The target is an RNA 2',3'-cyclic phosphodiesterase from Bernardetia.

Target sequence: MTPPLQKTSRLFIAIPLPQFLKEALQECQEWLSSYPEMKVIKNWVETSKMHITLHFLGDVSHQKISQIQEIVNQIAKEFPLTLTMKDFGTFRNNELPHVLWVGIDKNEALANLHEKLAQKLEAIDLEIENSENYNPHVTLAYIRTNDEAKKAIKERLKKILVGEIGVWDSNEIELISSTQTQEGSVYKVIS

The site combines a helix bearing hydrophobic and acidic side chains with a neighbouring loop and strand. A minibinder lays its small sheet against it.

Starting binder: MIIARPIKASAEKIKEALEKNGIKADVKVVDKDSVVIIIREGEKEELEKTSKKILEILRELNQ

Here is the predicted structure of the unmutated complex.
């Protein structure tokens, strides 16, 4: 694949996780993967890539990066936020799971920050494809298998209790670039 | 079941407190100031009860 003629980067804005929660989530992944139904899942998210996405920006012109960083710096003043990580969930196609995640409990400050950030990004002509129902979460795995296996995964997940994994004060918001390599995606924090 | 919390106590103190209360769990201390506690087996109702007890123990250890 040739590099693009215009200079763009694939960007997203995220809240990073503290190390102890990444360790807890890795233990969740190991626990879940021990169930026979879950053995077909091959795409478990690496702990170094775990995060809470605020907005996916897609391919963004390098000319806009400084404006985006200014917006992120403004939004960073809204921190710290006290966040609670709890429960498993899935995103589904045709009622079958394709993403497994752990949720972030309802938080009005986080929801307001997400909306304020969207408004500022739209003001600089970025298209922000969000529903009004922001669902903050941390992705654990992508489920890429046949429908029969997905049904088995769905039934297993109904029998699992996670509850409240942790509560923490989040202090950071990051602008992150994603670069595709032969070894997979590489994330870089843009300062 | 997994519980992660900030904690000031050592892994040994945490393990001792859990054993004293009849709780069998794996304990992992991260970055000297956080703990991950793992219980891999149990019925749902029993785990919820144990979860509340663990949180109480951790609160007391942080005093």

All structures and binding effects here are computed from modelled interfaces, not measured. Each step modifies the baseline, the best design so far.

We begin with V30I, at a second-strand valine resting on target Gln19, Phe20 and Glu23. After this change, the binder is predicted to hold on about as tightly as before. The isoleucine cannot be placed reliably, so its contacts are unknown, and the baseline stays.

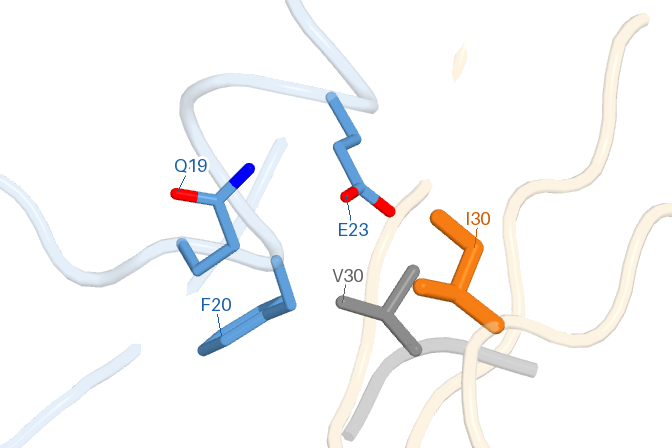
V30I near target Gln19, Phe20 and Glu23, with the old side chain gray, the new one orange and target residues blue. Here and below, any dashes link polar atoms that lie close in one sampled model; a bond that most other predictions lack is treated as absent in the text.

I2K+R5K alters the first strand. Binder Ile2 lies against target Ala24, Glu27 and Cys28, while binder Arg5 forms a salt bridge with target Glu164, hydrogen-bonds to the Ile165 backbone and touches Gly166. Predicted binding suffers, and the pair is dropped. The pose is uncertain, but a charge may be unwelcome in Ile2's partly hydrophobic niche.

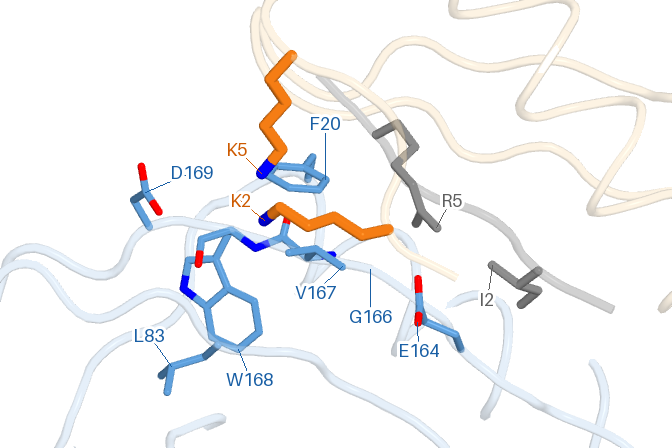
I2K+R5K laid onto the earlier design's pose, with target Phe20, Glu164 and Gly166.

P6K replaces a first-strand proline that contacts target Phe20. This change greatly strengthens the modelled interaction and becomes the baseline. Lysine also lies against Phe20, and binder Val30 loses target Gln19, so contacts hardly explain the gain. Perhaps the strand sits better without proline's rigid ring and missing amide hydrogen.

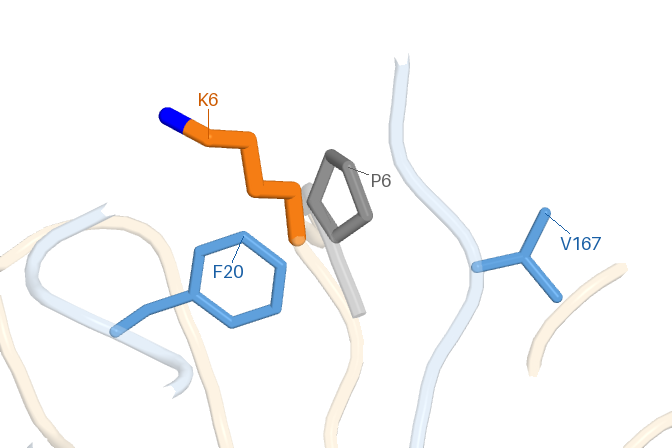
P6K with target Phe20 and Val167.

Next comes R5K alone, at the arginine that engages target Glu164, Ile165 and Gly166. I'd call it neutral for predicted binding, and it is not kept. Lysine retains only the salt bridge. Binder Ala4 loses its backbone hydrogen bond to target Ile165 while binder Ile2 gains one to Gly163, which may compensate.

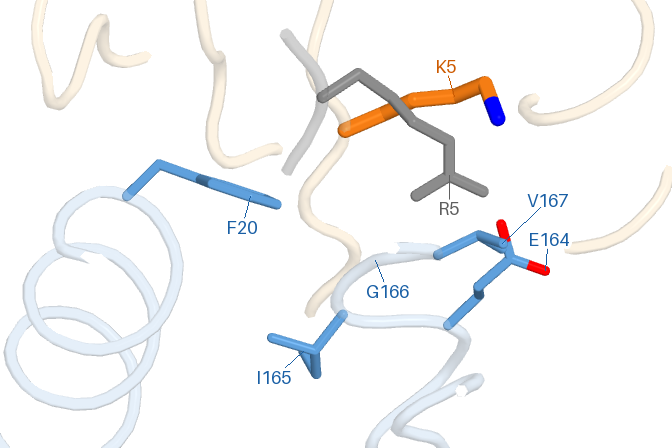
R5K with target Glu164, Ile165 and Gly166.

In I3R+S34T, binder Ile3 only grazes target Glu164 and Ile165, and third-strand Ser34 sits against target Phe20. All told, this variant is predicted to bind far more weakly, and it is discarded. No dependable pose emerges, and the two changes cannot be separated.

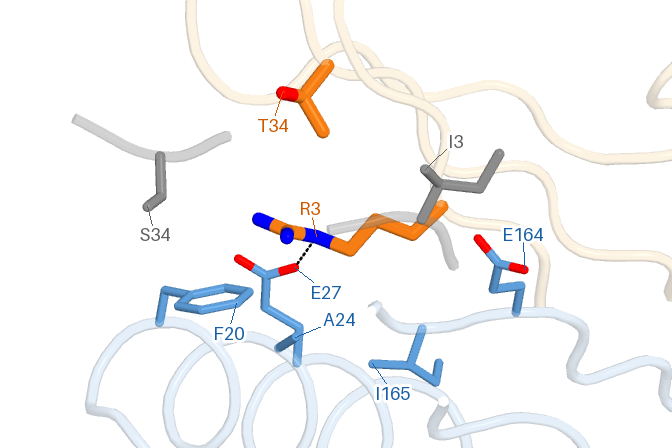
I3R+S34T with target Phe20, Glu164 and Ile165.

I3N changes just that isoleucine, with its glancing contact to target Glu164 and Ile165. The computed verdict is a severely impaired binder, so Ile3 stays. Again the pose is unresolved. Since both polar replacements appear in much poorer designs, I suspect Ile3 supports the binder's own strand or core.

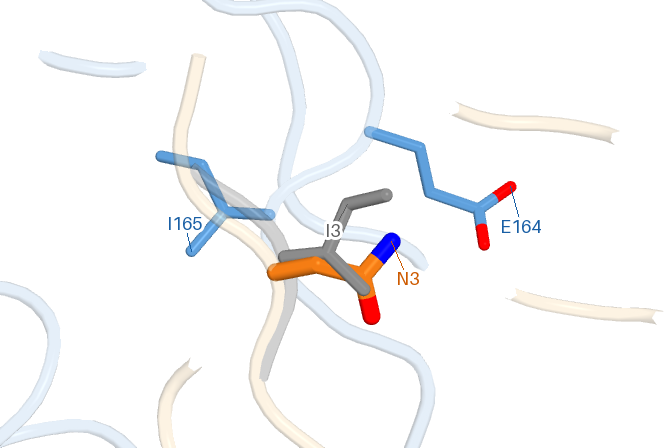
I3N with target Glu164 and Ile165.

R5S+V36L alters the arginine paired with target Glu164 and a third-strand valine lying on target Ala24 and Glu27. Afterwards the binder is expected to hold on more loosely, and the baseline stands. Leucine keeps the valine's partners, but serine merely brushes target Ile165. The missing salt bridge and hydrogen bond are the likelier cause.

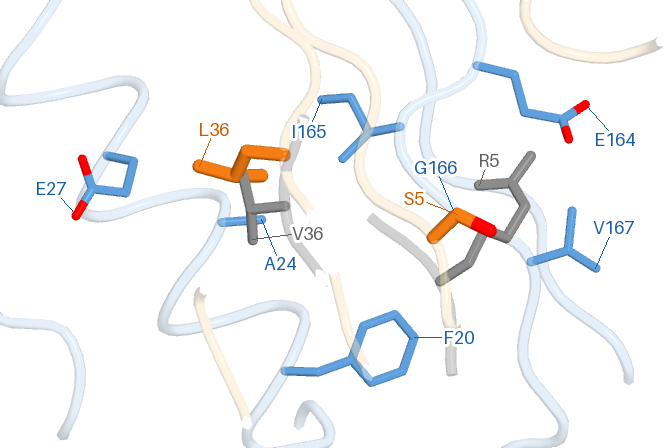
R5S+V36L with target Ala24, Glu27, Glu164 and Ile165.

For K6R+V30R, both original residues touch target Phe20, and Val30 also meets target Glu23. Modelled binding suffers badly, so neither change is retained. Binder Arg6 stays on Phe20, but Arg30 leaves it and forms a salt bridge with target Glu27, which binder Ile38 no longer reaches. An added ion pair may be poor payment for hydrophobic packing.

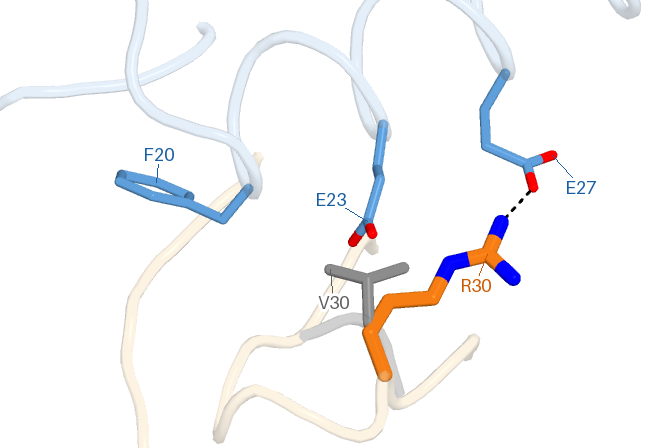
V30R with target Phe20, Glu23 and Glu27.

K28R+R40M involves a second-strand lysine salt-bridged to target Glu27 and a loop arginine resting on target Trp31. The pair sharply weakens the predicted interaction and is set aside. Both replacements keep those contacts, which leaves the result unexplained, although losing a positive charge near this acidic helix could matter.

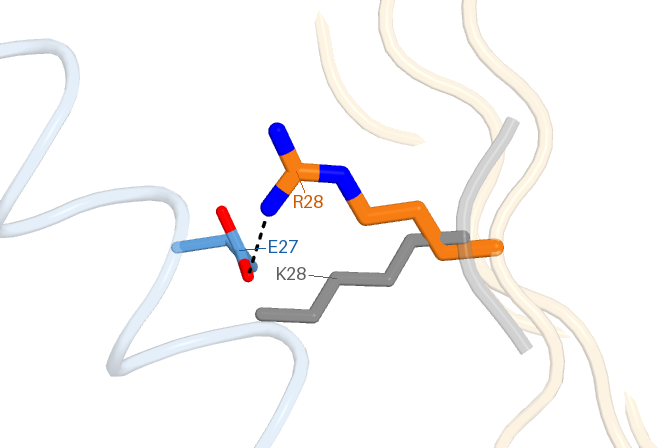
K28R with target Glu27.

In D31Y+S34G, the binder's loop aspartate touches target Gln19 and Phe20, close to the like charge of Glu23, and binder Ser34 also contacts Phe20. I'd call the pair a draw in the prediction, leaving the baseline in place. Tyrosine removes the repulsion, lies against the same target residues and adds a backbone-mediated hydrogen bond to Glu23. Glycine and binder Ala4 largely give up Phe20, perhaps cancelling the benefit.

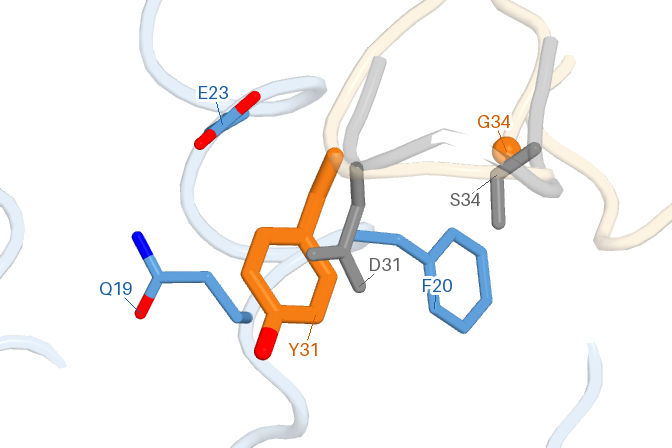
D31Y+S34G with target Gln19, Phe20 and Glu23.

D31E+I38V changes that same aspartate near target Glu23, plus a third-strand isoleucine against target Glu27. All told, the variant is predicted to bind more strongly, and it is the new baseline. Binder Glu31 touches only target Gln19, while Val38 keeps Glu27. The longer side chain may carry its charge clear of Glu23, though neither change is tested alone.

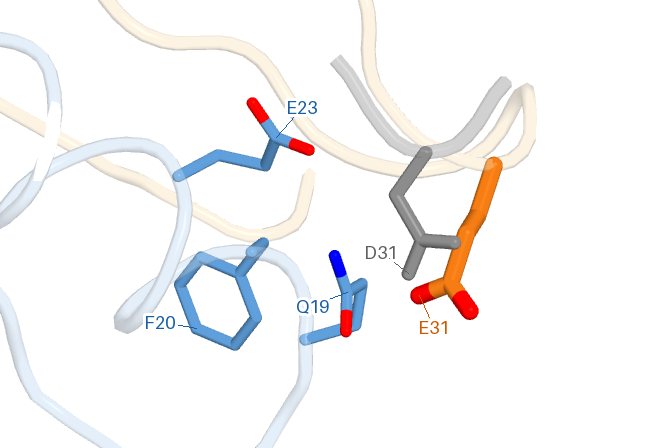
D31E with target Gln19, Phe20 and Glu23.

M1E replaces the binder's first residue, which shares a backbone hydrogen bond with target Leu161. The modelled verdict is a much poorer binder, and methionine remains. Glutamate touches Leu161 without that bond, and binder Ile2 and Arg40 both lose target Trp31. A negative charge beside this largely hydrophobic loop may unseat the end of the strand.

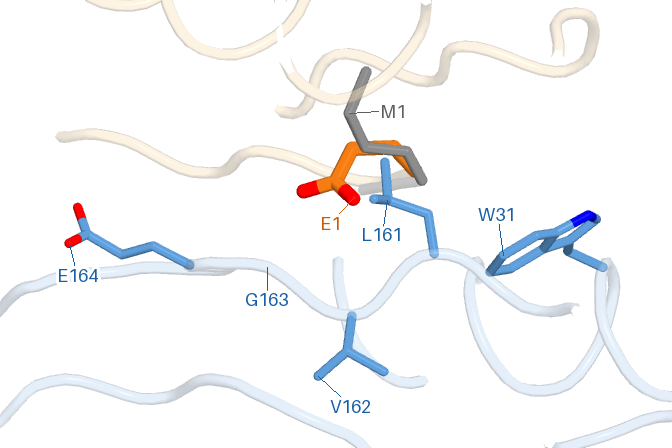
M1E with target Trp31, Leu161, Val162 and Glu164.

I39F enlarges a third-strand residue that scarcely reaches target Trp31. With it, the binder is predicted to grip more loosely, so it is left out. Phenylalanine finds no consistent partner, and the backbone hydrogen bonds from binder Met1 to target Leu161 and binder Arg40 to target Trp31 disappear. The ring probably acts indirectly, by disturbing the binder's own packing.

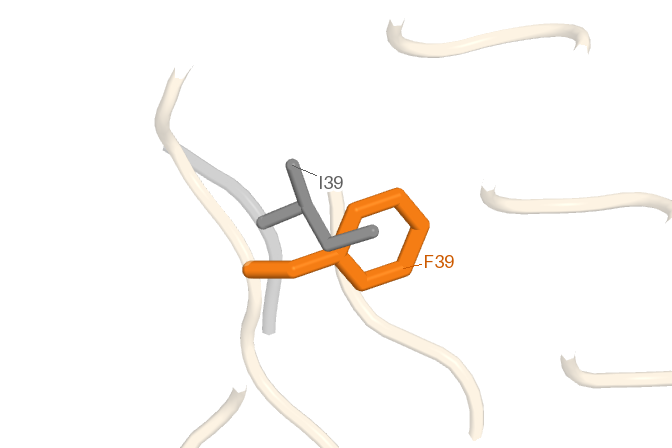
I39F, with no target residue close enough to be drawn.

A4V+R5Q alters the middle of the first strand, where Ala4 touches target Phe20 and pairs with the Ile165 backbone, and Arg5 holds target Glu164. Computed binding suffers heavily, and the baseline is unchanged. Valine lies on target Ala24 and Ile165 and pairs with Glu164 instead, while glutamine hardly reaches Glu164. The strand seems to slip out of register with no salt bridge to compensate.

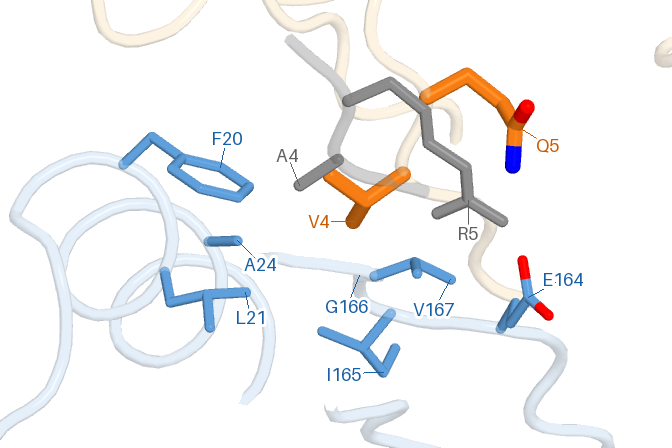
A4V+R5Q with target Phe20, Ala24, Glu164 and Ile165.

R5Y+V30K replaces the arginine on target Glu164 and the valine on target Phe20 and Glu23. It greatly weakens the predicted interaction and goes no further. The binder shifts, with tyrosine just skimming Glu164 and lysine pairing with target Glu27. As with arginine at position 30, the long cation abandons Phe20, though the loss of Arg5 alone could account for the result.

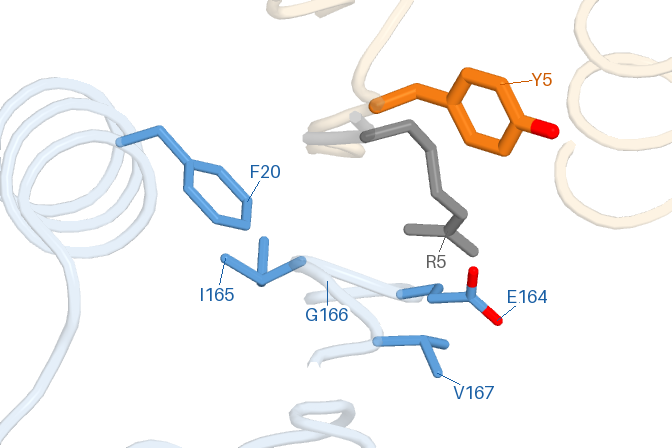
R5Y with target Phe20, Glu164 and Ile165.

In I2V+S51Q, binder Ile2 covers target Ala24, Glu27, Cys28 and Trp31, while Ser51, on the binder's second helix, has no lasting target contact. I'd call this a winner for predicted binding, and it becomes the baseline. Valine keeps Ala24 and Cys28 and gains a backbone hydrogen bond with target Val162. Glutamine reaches target Gly163 and hydrogen-bonds to the Glu164 backbone. Either or both may help by fastening the target loop.

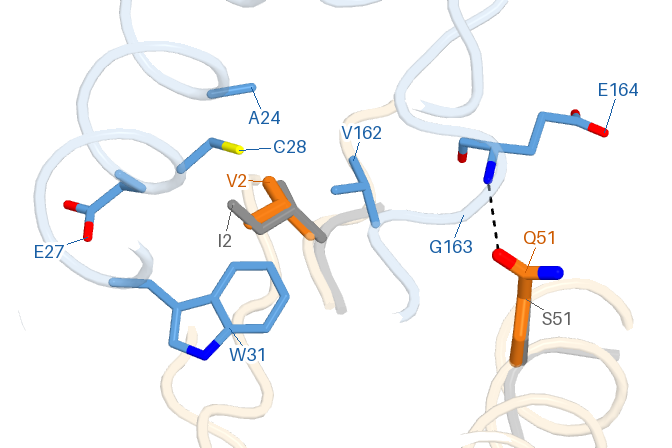
I2V+S51Q with target Ala24, Cys28, Val162, Gly163 and Glu164.

K28A trims the lysine that now forms salt bridges with target Glu23 and Glu27. Overall, the variant is expected to bind more weakly, so lysine stays. Alanine makes no persistent contact, suggesting that pairing with these helix carboxylates is worth having.

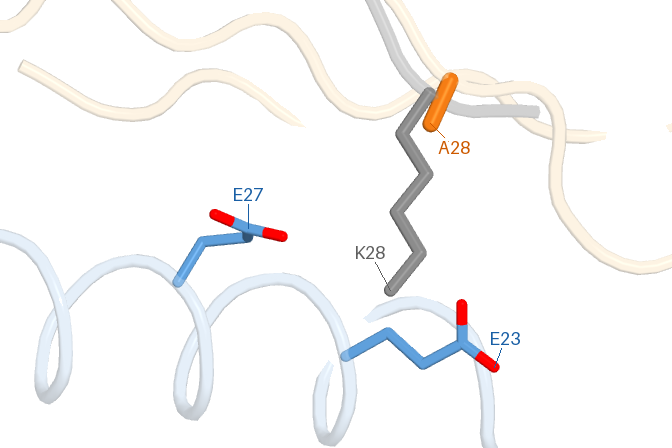
K28A with target Glu23 and Glu27.

R5I puts a branched hydrophobic residue in place of the arginine that meets target Glu164, Ile165 and Gly166. The predicted verdict is a greatly impaired binder, and arginine is retained. Isoleucine only brushes target Phe20. Given that lysine is tolerated here, a long, positively charged side chain is probably what matters.

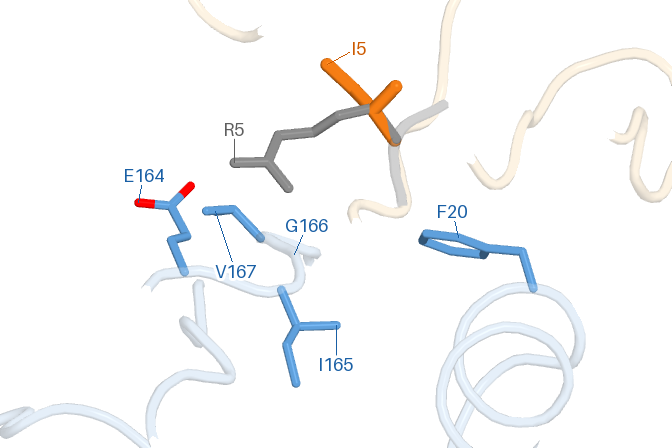
R5I with target Phe20, Glu164, Ile165 and Gly166.

The best design carries I2V+P6K+D31E+I38V+S51Q. It is predicted to bind far better than the starting binder, and its interface is modelled with confidence.

Final binder: MVIARKIKASAEKIKEALEKNGIKADVKVVEKDSVVIVIREGEKEELEKTQKKILEILRELNQ

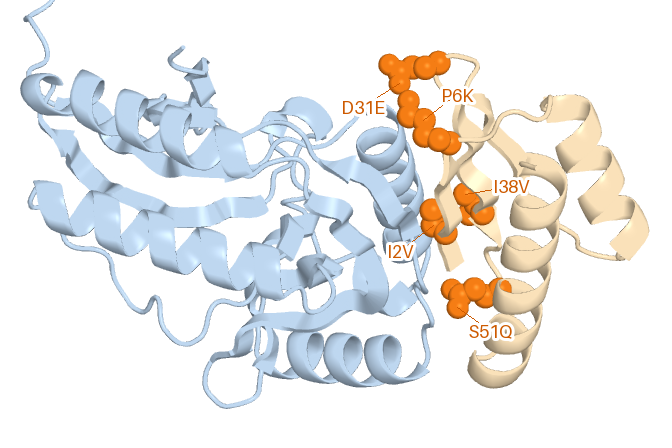
The whole final complex, with the target pale blue, the binder pale orange and side chains that differ from the start as orange spheres.

For this target, the predictions favor a first strand that pairs with the target backbone, through binder Val2 at Val162 and Ala4 at Ile165, with arginine or lysine at position 5 for target Glu164. Lysine is strongly preferred to proline at binder position 6, and joins Ala4, Val30 and Ser34 around target Phe20. Compact hydrophobic side chains at binder positions 2, 30, 36 and 38 suit the target helix, whose Glu23 and Glu27 call for binder Lys28. Binder Arg40 meets target Glu27 and Trp31. The binder's second helix covers target Leu161 with Lys44, Leu47 and Glu48, and reaches the Glu164 backbone with Gln51. Binder Glu31 and Gln51 are favored only as parts of paired changes.

The predictions argue against glutamate at binder position 1, a polar residue at 3, an uncharged one at 5, alanine at 28 and phenylalanine at 39. Less certainly, they also discourage a positive charge at binder positions 2 and 30.